# Fitting a nanobody to a DUF1878 domain-containing protein

A largely helical surface that mixes hydrophobic, acidic and basic side chains is an awkward partner, because a binder must cover the greasy parts without burying charges unpaired. That was the problem posed by this DUF1878 domain-containing protein from Peptostreptococcaceae.

Target: MCGIDIDIMRKFDFIEFRQDLLFRNTGLDRVLFEYEITRKQYEDLKDLMNNYEVLISKNEEVNHNQFEQDIYNIVIQQSGNTYFVESLVLEFYKQEMYKEVFTSLYAHMDKRKFRSSNFNK

Starting nanobody: QVQLQESGGGLVQAGGSLRLSCAASGRLSSSYVMGWFRQAPGTEREFVAAISGRRGSTYYADSVKGRFTISIDKAKNTVYLQMNSLKPEDTAVYYCAALDVSDYTDDEIYWGQGTQVTVSS

Backbone model:
Amino acid sequence: MCGIDIDIMRKFDFIEFRQDLLFRNTGLDRVLFEYEITRKQYEDLKDLMNNYEVLISKNEEVNHNQFEQDIYNIVIQQSGNTYFVESLVLEFYKQEMYKEVFTSLYAHMDKRKFRSSNFNK
Amino acid sequence: QVQLQESGGGLVQAGGSLRLSCAASGRLSSSYVMGWFRQAPGTEREFVAAISGRRGSTYYADSVKGRFTISIDKAKNTVYLQMNSLKPEDTAVYYCAALDVSDYTDDEIYWGQGTQVTVSS
């Protein structure tokens, strides 16, 4: 529907976002960069994580498979990529963000996470 | 809902200058891109210039580079287009556009009503 010139503004924002990710270069930024996440997708992912955190805080049942499908609906280019989702949730957790999502839905990864990043030993 | 109001168009002799303004009313997120497009009769709308509201980075169409300057006053959510060394080929309706990154999942680019720029020989 829209012309090529309208898309240039979206491309400009995407390039600027990727430059920010490269400059900051945190573990989370590297996941966002590697999987080609747009700024809008990142905002939507944060909203999704907030929603799940609220559900968990109210002791409502959350479903691992549904959570992953919700992620894929935001980041369609990574649909079915379980490694992407695991990397994303782990990097959020390392940043002290959305920790209850990790502990409720991804606790099975605890050995893998701490084995690779344990600095206290 | 964002509304865009352009001003500063008019009639000017070739070689002259004009300054266009575009004020955004309503709420934009902290991340947005604003820009200028133009359309002459019988042609498609074409990109002129864009600026990041977050970083102030600029991008120009080749046809205006060196002659036009885009700038922004973030406190006023107002973008400007300084047009120098105007040519008859610059004659067009100039449109302000805004892409609010938080809202662009539905291809939402907000458009102003346009302002006529006429460059006489």

All structures and outcomes here were computed, and none was tested experimentally. Numbering runs sequentially along each chain, without an antibody scheme. Each variant was built on and compared with the best design so far, the incumbent. The starting nanobody had no reliable binding pose.

## Alanine in place of Val33, tyrosine in place of Ser52, leucine in place of Ser102

This variant, with one swap in each CDR, scored below the starting design. Neither settled on the target, so contacts could not explain the difference.

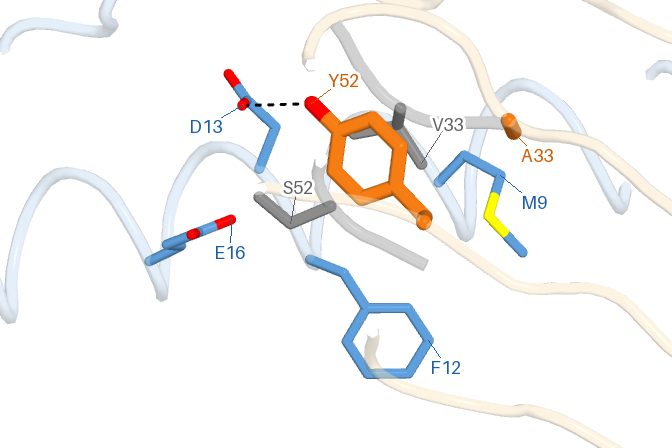
Tyr52 and Ala33 near target Met9, Phe12, Asp13 and Glu16, with old side chains gray, new ones orange and target residues blue. The close-ups each come from a single predicted structure, whose polar contacts are dashed; the description keeps to bonds found in a majority of the models.

## Threonine in place of Ser52

This CDR2 swap was predicted to be beneficial and gave the new incumbent. A credible pose emerged, with Thr52 hydrogen bonding to and resting against target Glu16. Threonine keeps serine's hydroxyl and adds a methyl branch, which may have oriented that hydroxyl while supplying some packing.

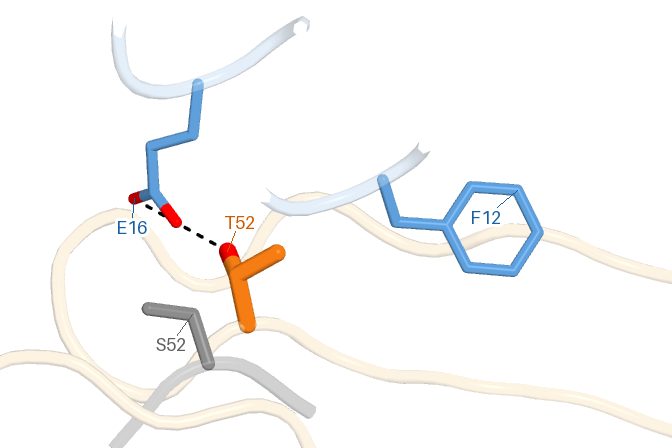
Threonine in place of Ser52, with target Phe12 and Glu16.

## Leucine in place of Arg54

The swap, also in CDR2, was predicted to be neutral and was not kept. Arg54 had formed a salt bridge with target Asp20 but sat near the like-charged target Arg39, whereas leucine only grazed target Glu16 and Asp20. Binder Arg55 also lost its packing on target Gln19, and binder Asp106 its salt bridge to target Lys40. Relief from repulsion may have offset these losses.

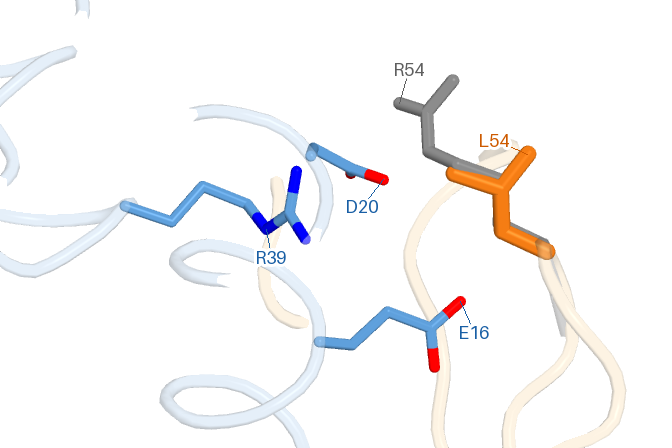
Leucine in place of Arg54, with target Glu16, Asp20 and Arg39.

## Phenylalanine in place of Ala50, glutamine in place of Asp106, isoleucine in place of Glu108

The variant scored far below the incumbent and lost its defined pose. Ala50 in CDR2 had lain against target Phe12, where a second ring may not have fitted. In CDR3, Asp106 had made a backbone hydrogen bond to target Arg10 and a salt bridge to Lys40, while Glu108 had no lasting contact. Crowding and lost charge were both plausible causes.

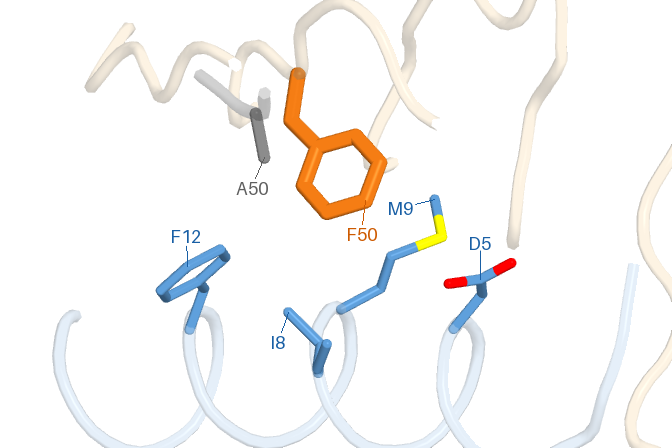
Phenylalanine in place of Ala50, with target Asp5, Ile8, Met9 and Phe12.

## Asparagine in place of Thr52, tryptophan in place of Tyr59

These CDR2 swaps were expected to reduce affinity sharply, and no dependable pose remained. Asparagine replaced the threonine that held target Glu16, and tryptophan enlarged the ring lying on target Phe12. Their effects could not be separated.

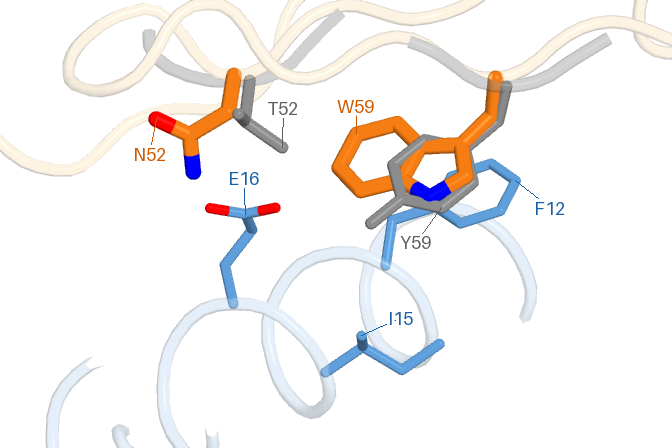
Trp59 and Asn52 with target Phe12, Ile15 and Glu16.

## Serine in place of Thr52, isoleucine in place of Tyr59, serine in place of Asp106

This combination was predicted to be deleterious, again leaving the pose uncertain. It altered the residues facing target Glu16, Phe12 and Lys40. Reverting to Ser52 might have sufficed, since that alone would have restored the poorly docked starting sequence.

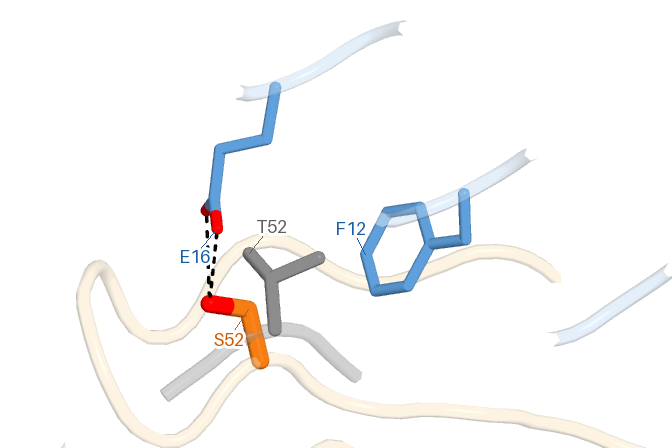
Serine in place of Thr52, with target Phe12 and Glu16.

## Leucine in place of Ser102, aspartate in place of Tyr104

The CDR3 pair scored above the incumbent and replaced it. Ser102 had made no persistent contact, but leucine packed against target Arg39, Lys40 and Glu43, whose long side chains offer hydrocarbon surface beneath their charges. Tyr104 had brushed target Lys40 and Asp44; aspartate brushed only Lys40, although its charge may have suited that neighbor.

Elsewhere, binder Ser57 gained a hydrogen bond to target Glu16, and Tyr59 one to the target's Phe12 backbone. Binder Arg54 lost its salt bridge to target Asp20, while Ser31 and Arg55 stopped packing on target Arg39 and Gln19, respectively. Neither swap could be credited alone.

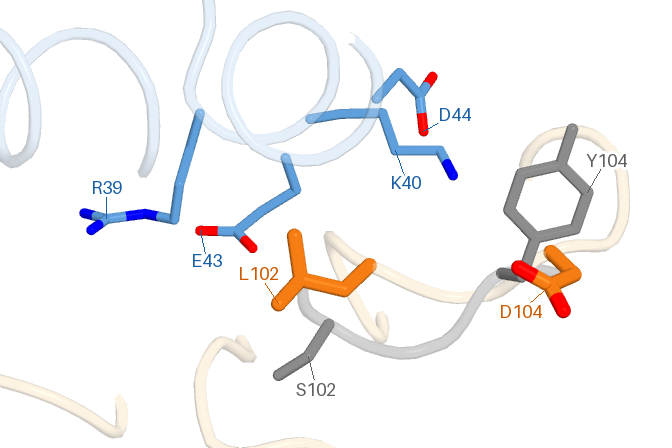
Leu102 and Asp104 with target Arg39, Lys40, Glu43 and Asp44.

## Glycine in place of Ser31, phenylalanine in place of Val33, serine in place of Arg55, phenylalanine in place of Ile109

The variant was predicted to be strongly deleterious and had no reliable pose. In CDR1, Ser31 had only skimmed target Arg39, but Val33 had packed on Met9. Arg55 had paired with target Asp20, and Ile109 in CDR3 had lain on target Asp5 and Ile6. Rings at the two aliphatic positions may have overfilled the interface.

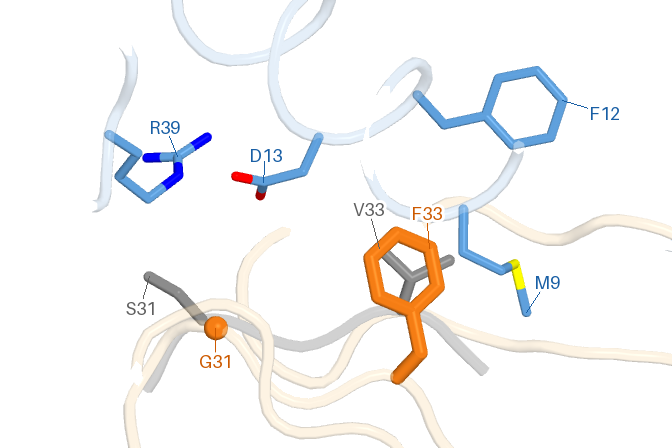
Phe33 and Gly31 with target Met9, Phe12, Asp13 and Arg39.

## Isoleucine in place of Tyr59

Alone, this swap was predicted to be neutral, so tyrosine stayed. Isoleucine still covered target Phe12 but could not hydrogen bond to its backbone. Binder Thr52 gained contact with that ring as framework Phe47 lost it, and Arg55 shifted from target Asp20 toward Glu16 and Gln19. The tyrosine hydroxyl appeared dispensable.

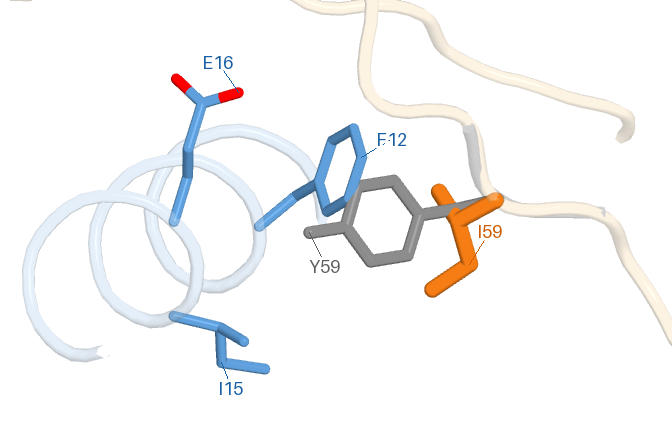
Isoleucine in place of Tyr59, with target Phe12, Ile15 and Glu16.

## Tyrosine in place of Arg54, glutamine in place of Asp103, tryptophan in place of Asp107

Together these were expected to reduce affinity. Tyr54 removed the charge near target Arg39 but hardly reached Glu16 or Asp20, and Gln103 in CDR3 remained marginal to target Lys40. Trp107 traded a salt bridge with target Arg10 for a glancing contact with Ile6, a possible source of the decline.

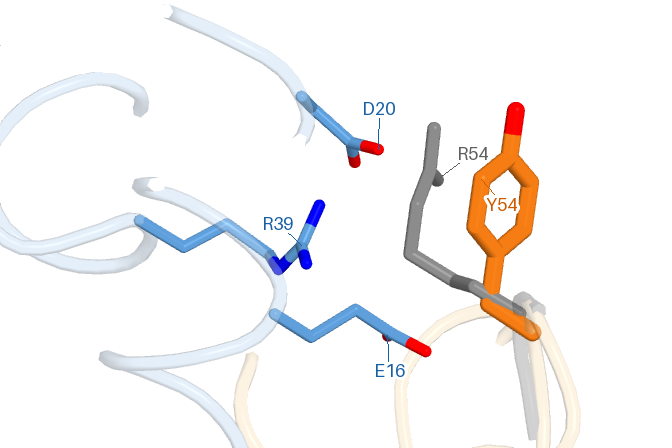
Tyrosine in place of Arg54, with target Glu16, Asp20 and Arg39.

## Leucine in place of Arg55, aspartate in place of Tyr59, tyrosine in place of Leu102, tyrosine in place of Asp107

This variant fell far below the incumbent, with no settled pose. It removed the partners of target Asp20 and Arg10, put a charge where tyrosine had covered target Phe12, and enlarged the residue against target Arg39 and Lys40. Any of these could have contributed.

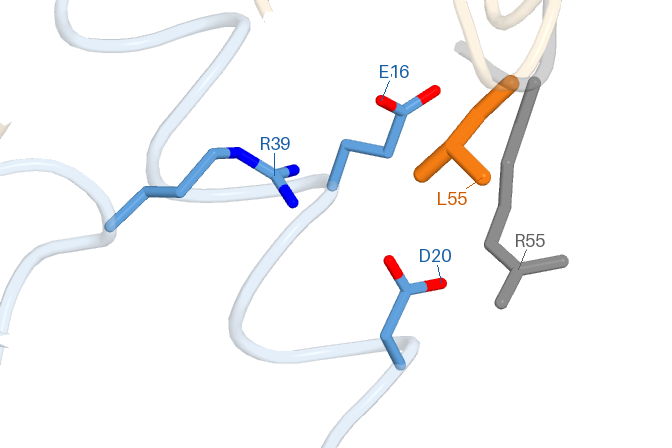
Leucine in place of Arg55, overlaid on the earlier design's pose, with target Glu16, Asp20 and Arg39.

## Isoleucine in place of Asp103, glutamate in place of Asp107

The prediction was neutral, and the incumbent stood. Glutamate preserved the salt bridge to target Arg10, while isoleucine, like aspartate, scarcely met target Lys40. Either acid length seemed acceptable at 107.

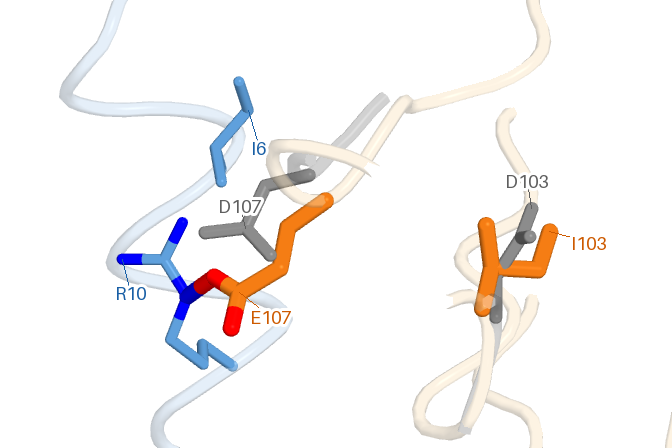
Glu107 and Ile103 with target Ile6 and Arg10.

## Leucine in place of Met34, glycine in place of Arg55

These scored level with the incumbent and were dropped. Position 34 in CDR1 stayed at the fringe of target Met9. Glycine gave up arginine's packing and its salt bridge to target Asp20, but its backbone hydrogen bonded to Glu16, and binder Val101 gained a backbone hydrogen bond to target Arg10. The salt bridge thus looked replaceable.

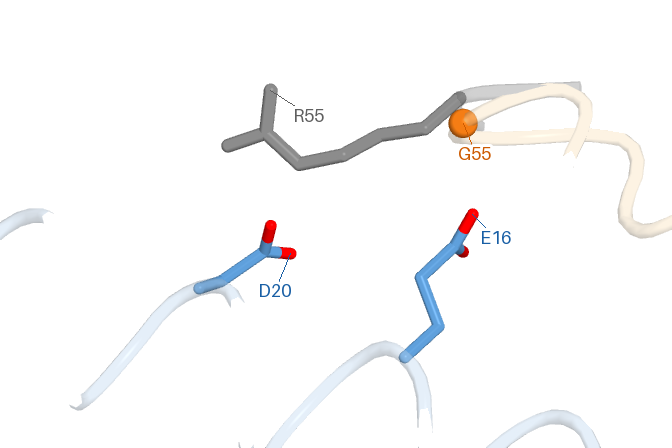
Glycine in place of Arg55, with target Glu16 and Asp20.

## Asparagine in place of Ser31, serine in place of Asp103

No change in affinity was expected, and neither swap was retained. Asn31 lost serine's faint contact with target Arg39. Ser103 and binder Val101 gained backbone hydrogen bonds to target Arg10, so additional bonds did not guarantee a better design.

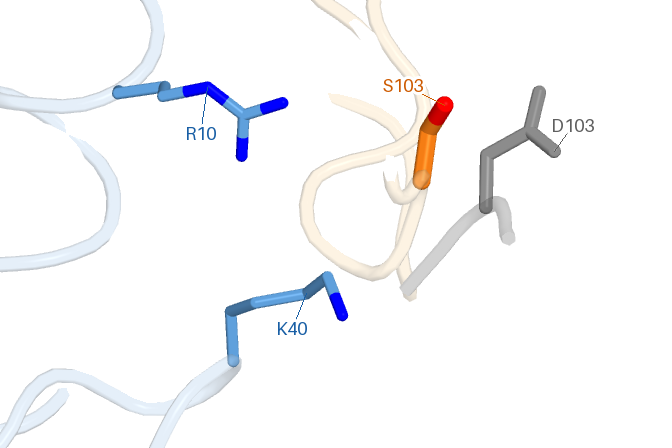
Serine in place of Asp103, with target Arg10 and Lys40.

## Tyrosine in place of Val33, glutamate in place of Asp104

This pair was predicted to be highly deleterious, and the pose became unreliable. Asp104 had been peripheral to target Lys40, making the bulky ring facing target Met9 the likelier cause. That matched the Phe33 variant, though neither isolated the position.

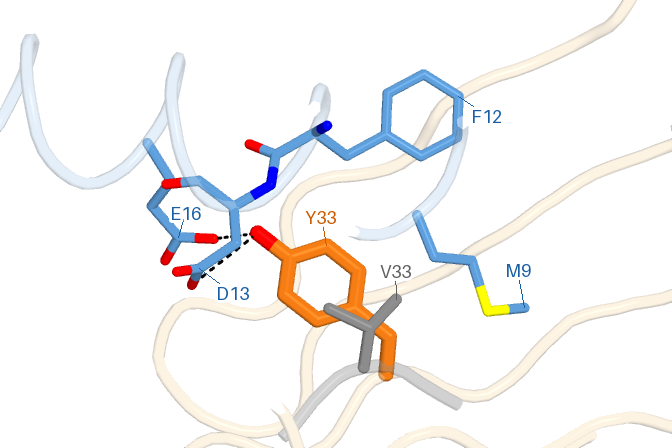
Tyrosine in place of Val33, with target Met9, Phe12, Asp13 and Glu16.

## Valine in place of Leu99, isoleucine in place of Asp103, serine in place of Thr105, glycine in place of Glu108

These CDR3 swaps were expected to enhance affinity, and all were carried forward. Val99 kept leucine's packing on target Met9 and Arg10 and added Ile6. Ile103 and Ser105, at positions that had made little or no contact, formed backbone hydrogen bonds to target Arg10, while position 108 stayed uninvolved.

Framework Phe37 and Trp111 gained packing on target Ile6, although binder Ile109 and Trp111 left target Asp5 and Tyr59 lost its hydrogen bond. Collectively, the swaps may have let the loop seat more closely.

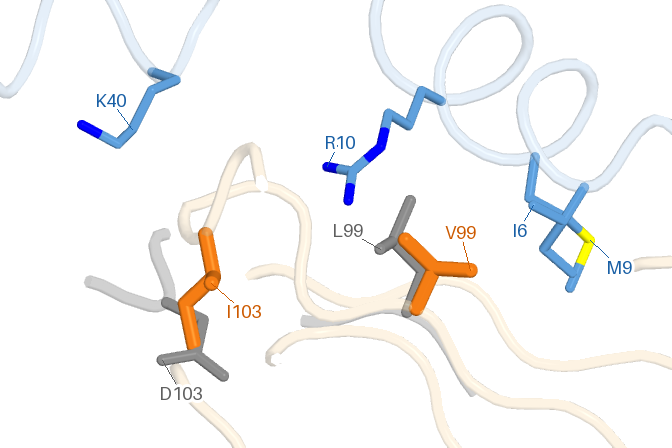
Val99 and Ile103 with target Ile6, Met9, Arg10 and Lys40.

## Alanine in place of Gly53, tryptophan in place of Tyr59, glutamate in place of Asp107

The variant scored above the incumbent and succeeded it. Trp59 extended tyrosine's coverage of target Phe12 to Ile15, and binder Arg54 now packed on target Arg39. Positions 53 and 107 had no stable contact before or after. The broader ring was a plausible contributor, which also cast suspicion on Asn52 in the earlier tryptophan variant.

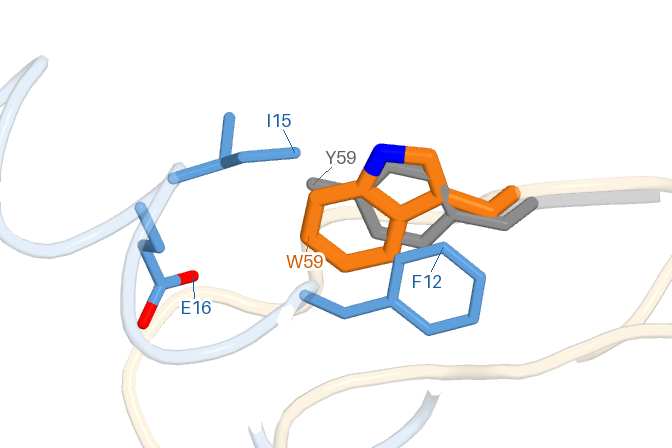
Tryptophan in place of Tyr59, with target Phe12, Ile15 and Glu16.

## What this target wants

That last variant was the best overall, scoring far above the start with a confidently predicted interface.

Final nanobody: QVQLQESGGGLVQAGGSLRLSCAASGRLSSSYVMGWFRQAPGTEREFVAAITARRGSTWYADSVKGRFTISIDKAKNTVYLQMNSLKPEDTAVYYCAAVDVLIDSDEGIYWGQGTQVTVSS

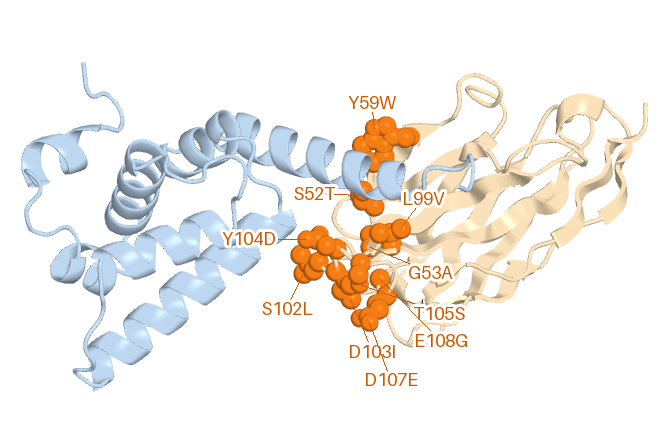
The final complex, with the target pale blue, the binder pale orange and side chains that differ from the start as orange spheres.

The predictions favored hydrophobic coverage of target Ile4, Ile6, Met9, Phe12 and Ile15. Compact Val33, Ala50 and Val99, together with Ile109 and framework Phe37, Phe47 and Trp111, supplied much of it, while position 59 accommodated a large ring.

On the polar side, they favored threonine at 52, the only swap that helped on its own, joining Ser57 in hydrogen bonding to target Glu16. The preferred CDR3 offered backbone at 103 and 105 to target Arg10, and leucine at 102 to target Arg39 and Lys40. Arg54 and Arg55 appeared negotiable.

The predictions argued against aromatic residues at 33 or 50, replacing Thr52, and putting a charge against target Phe12, although those warnings came from variants with several swaps.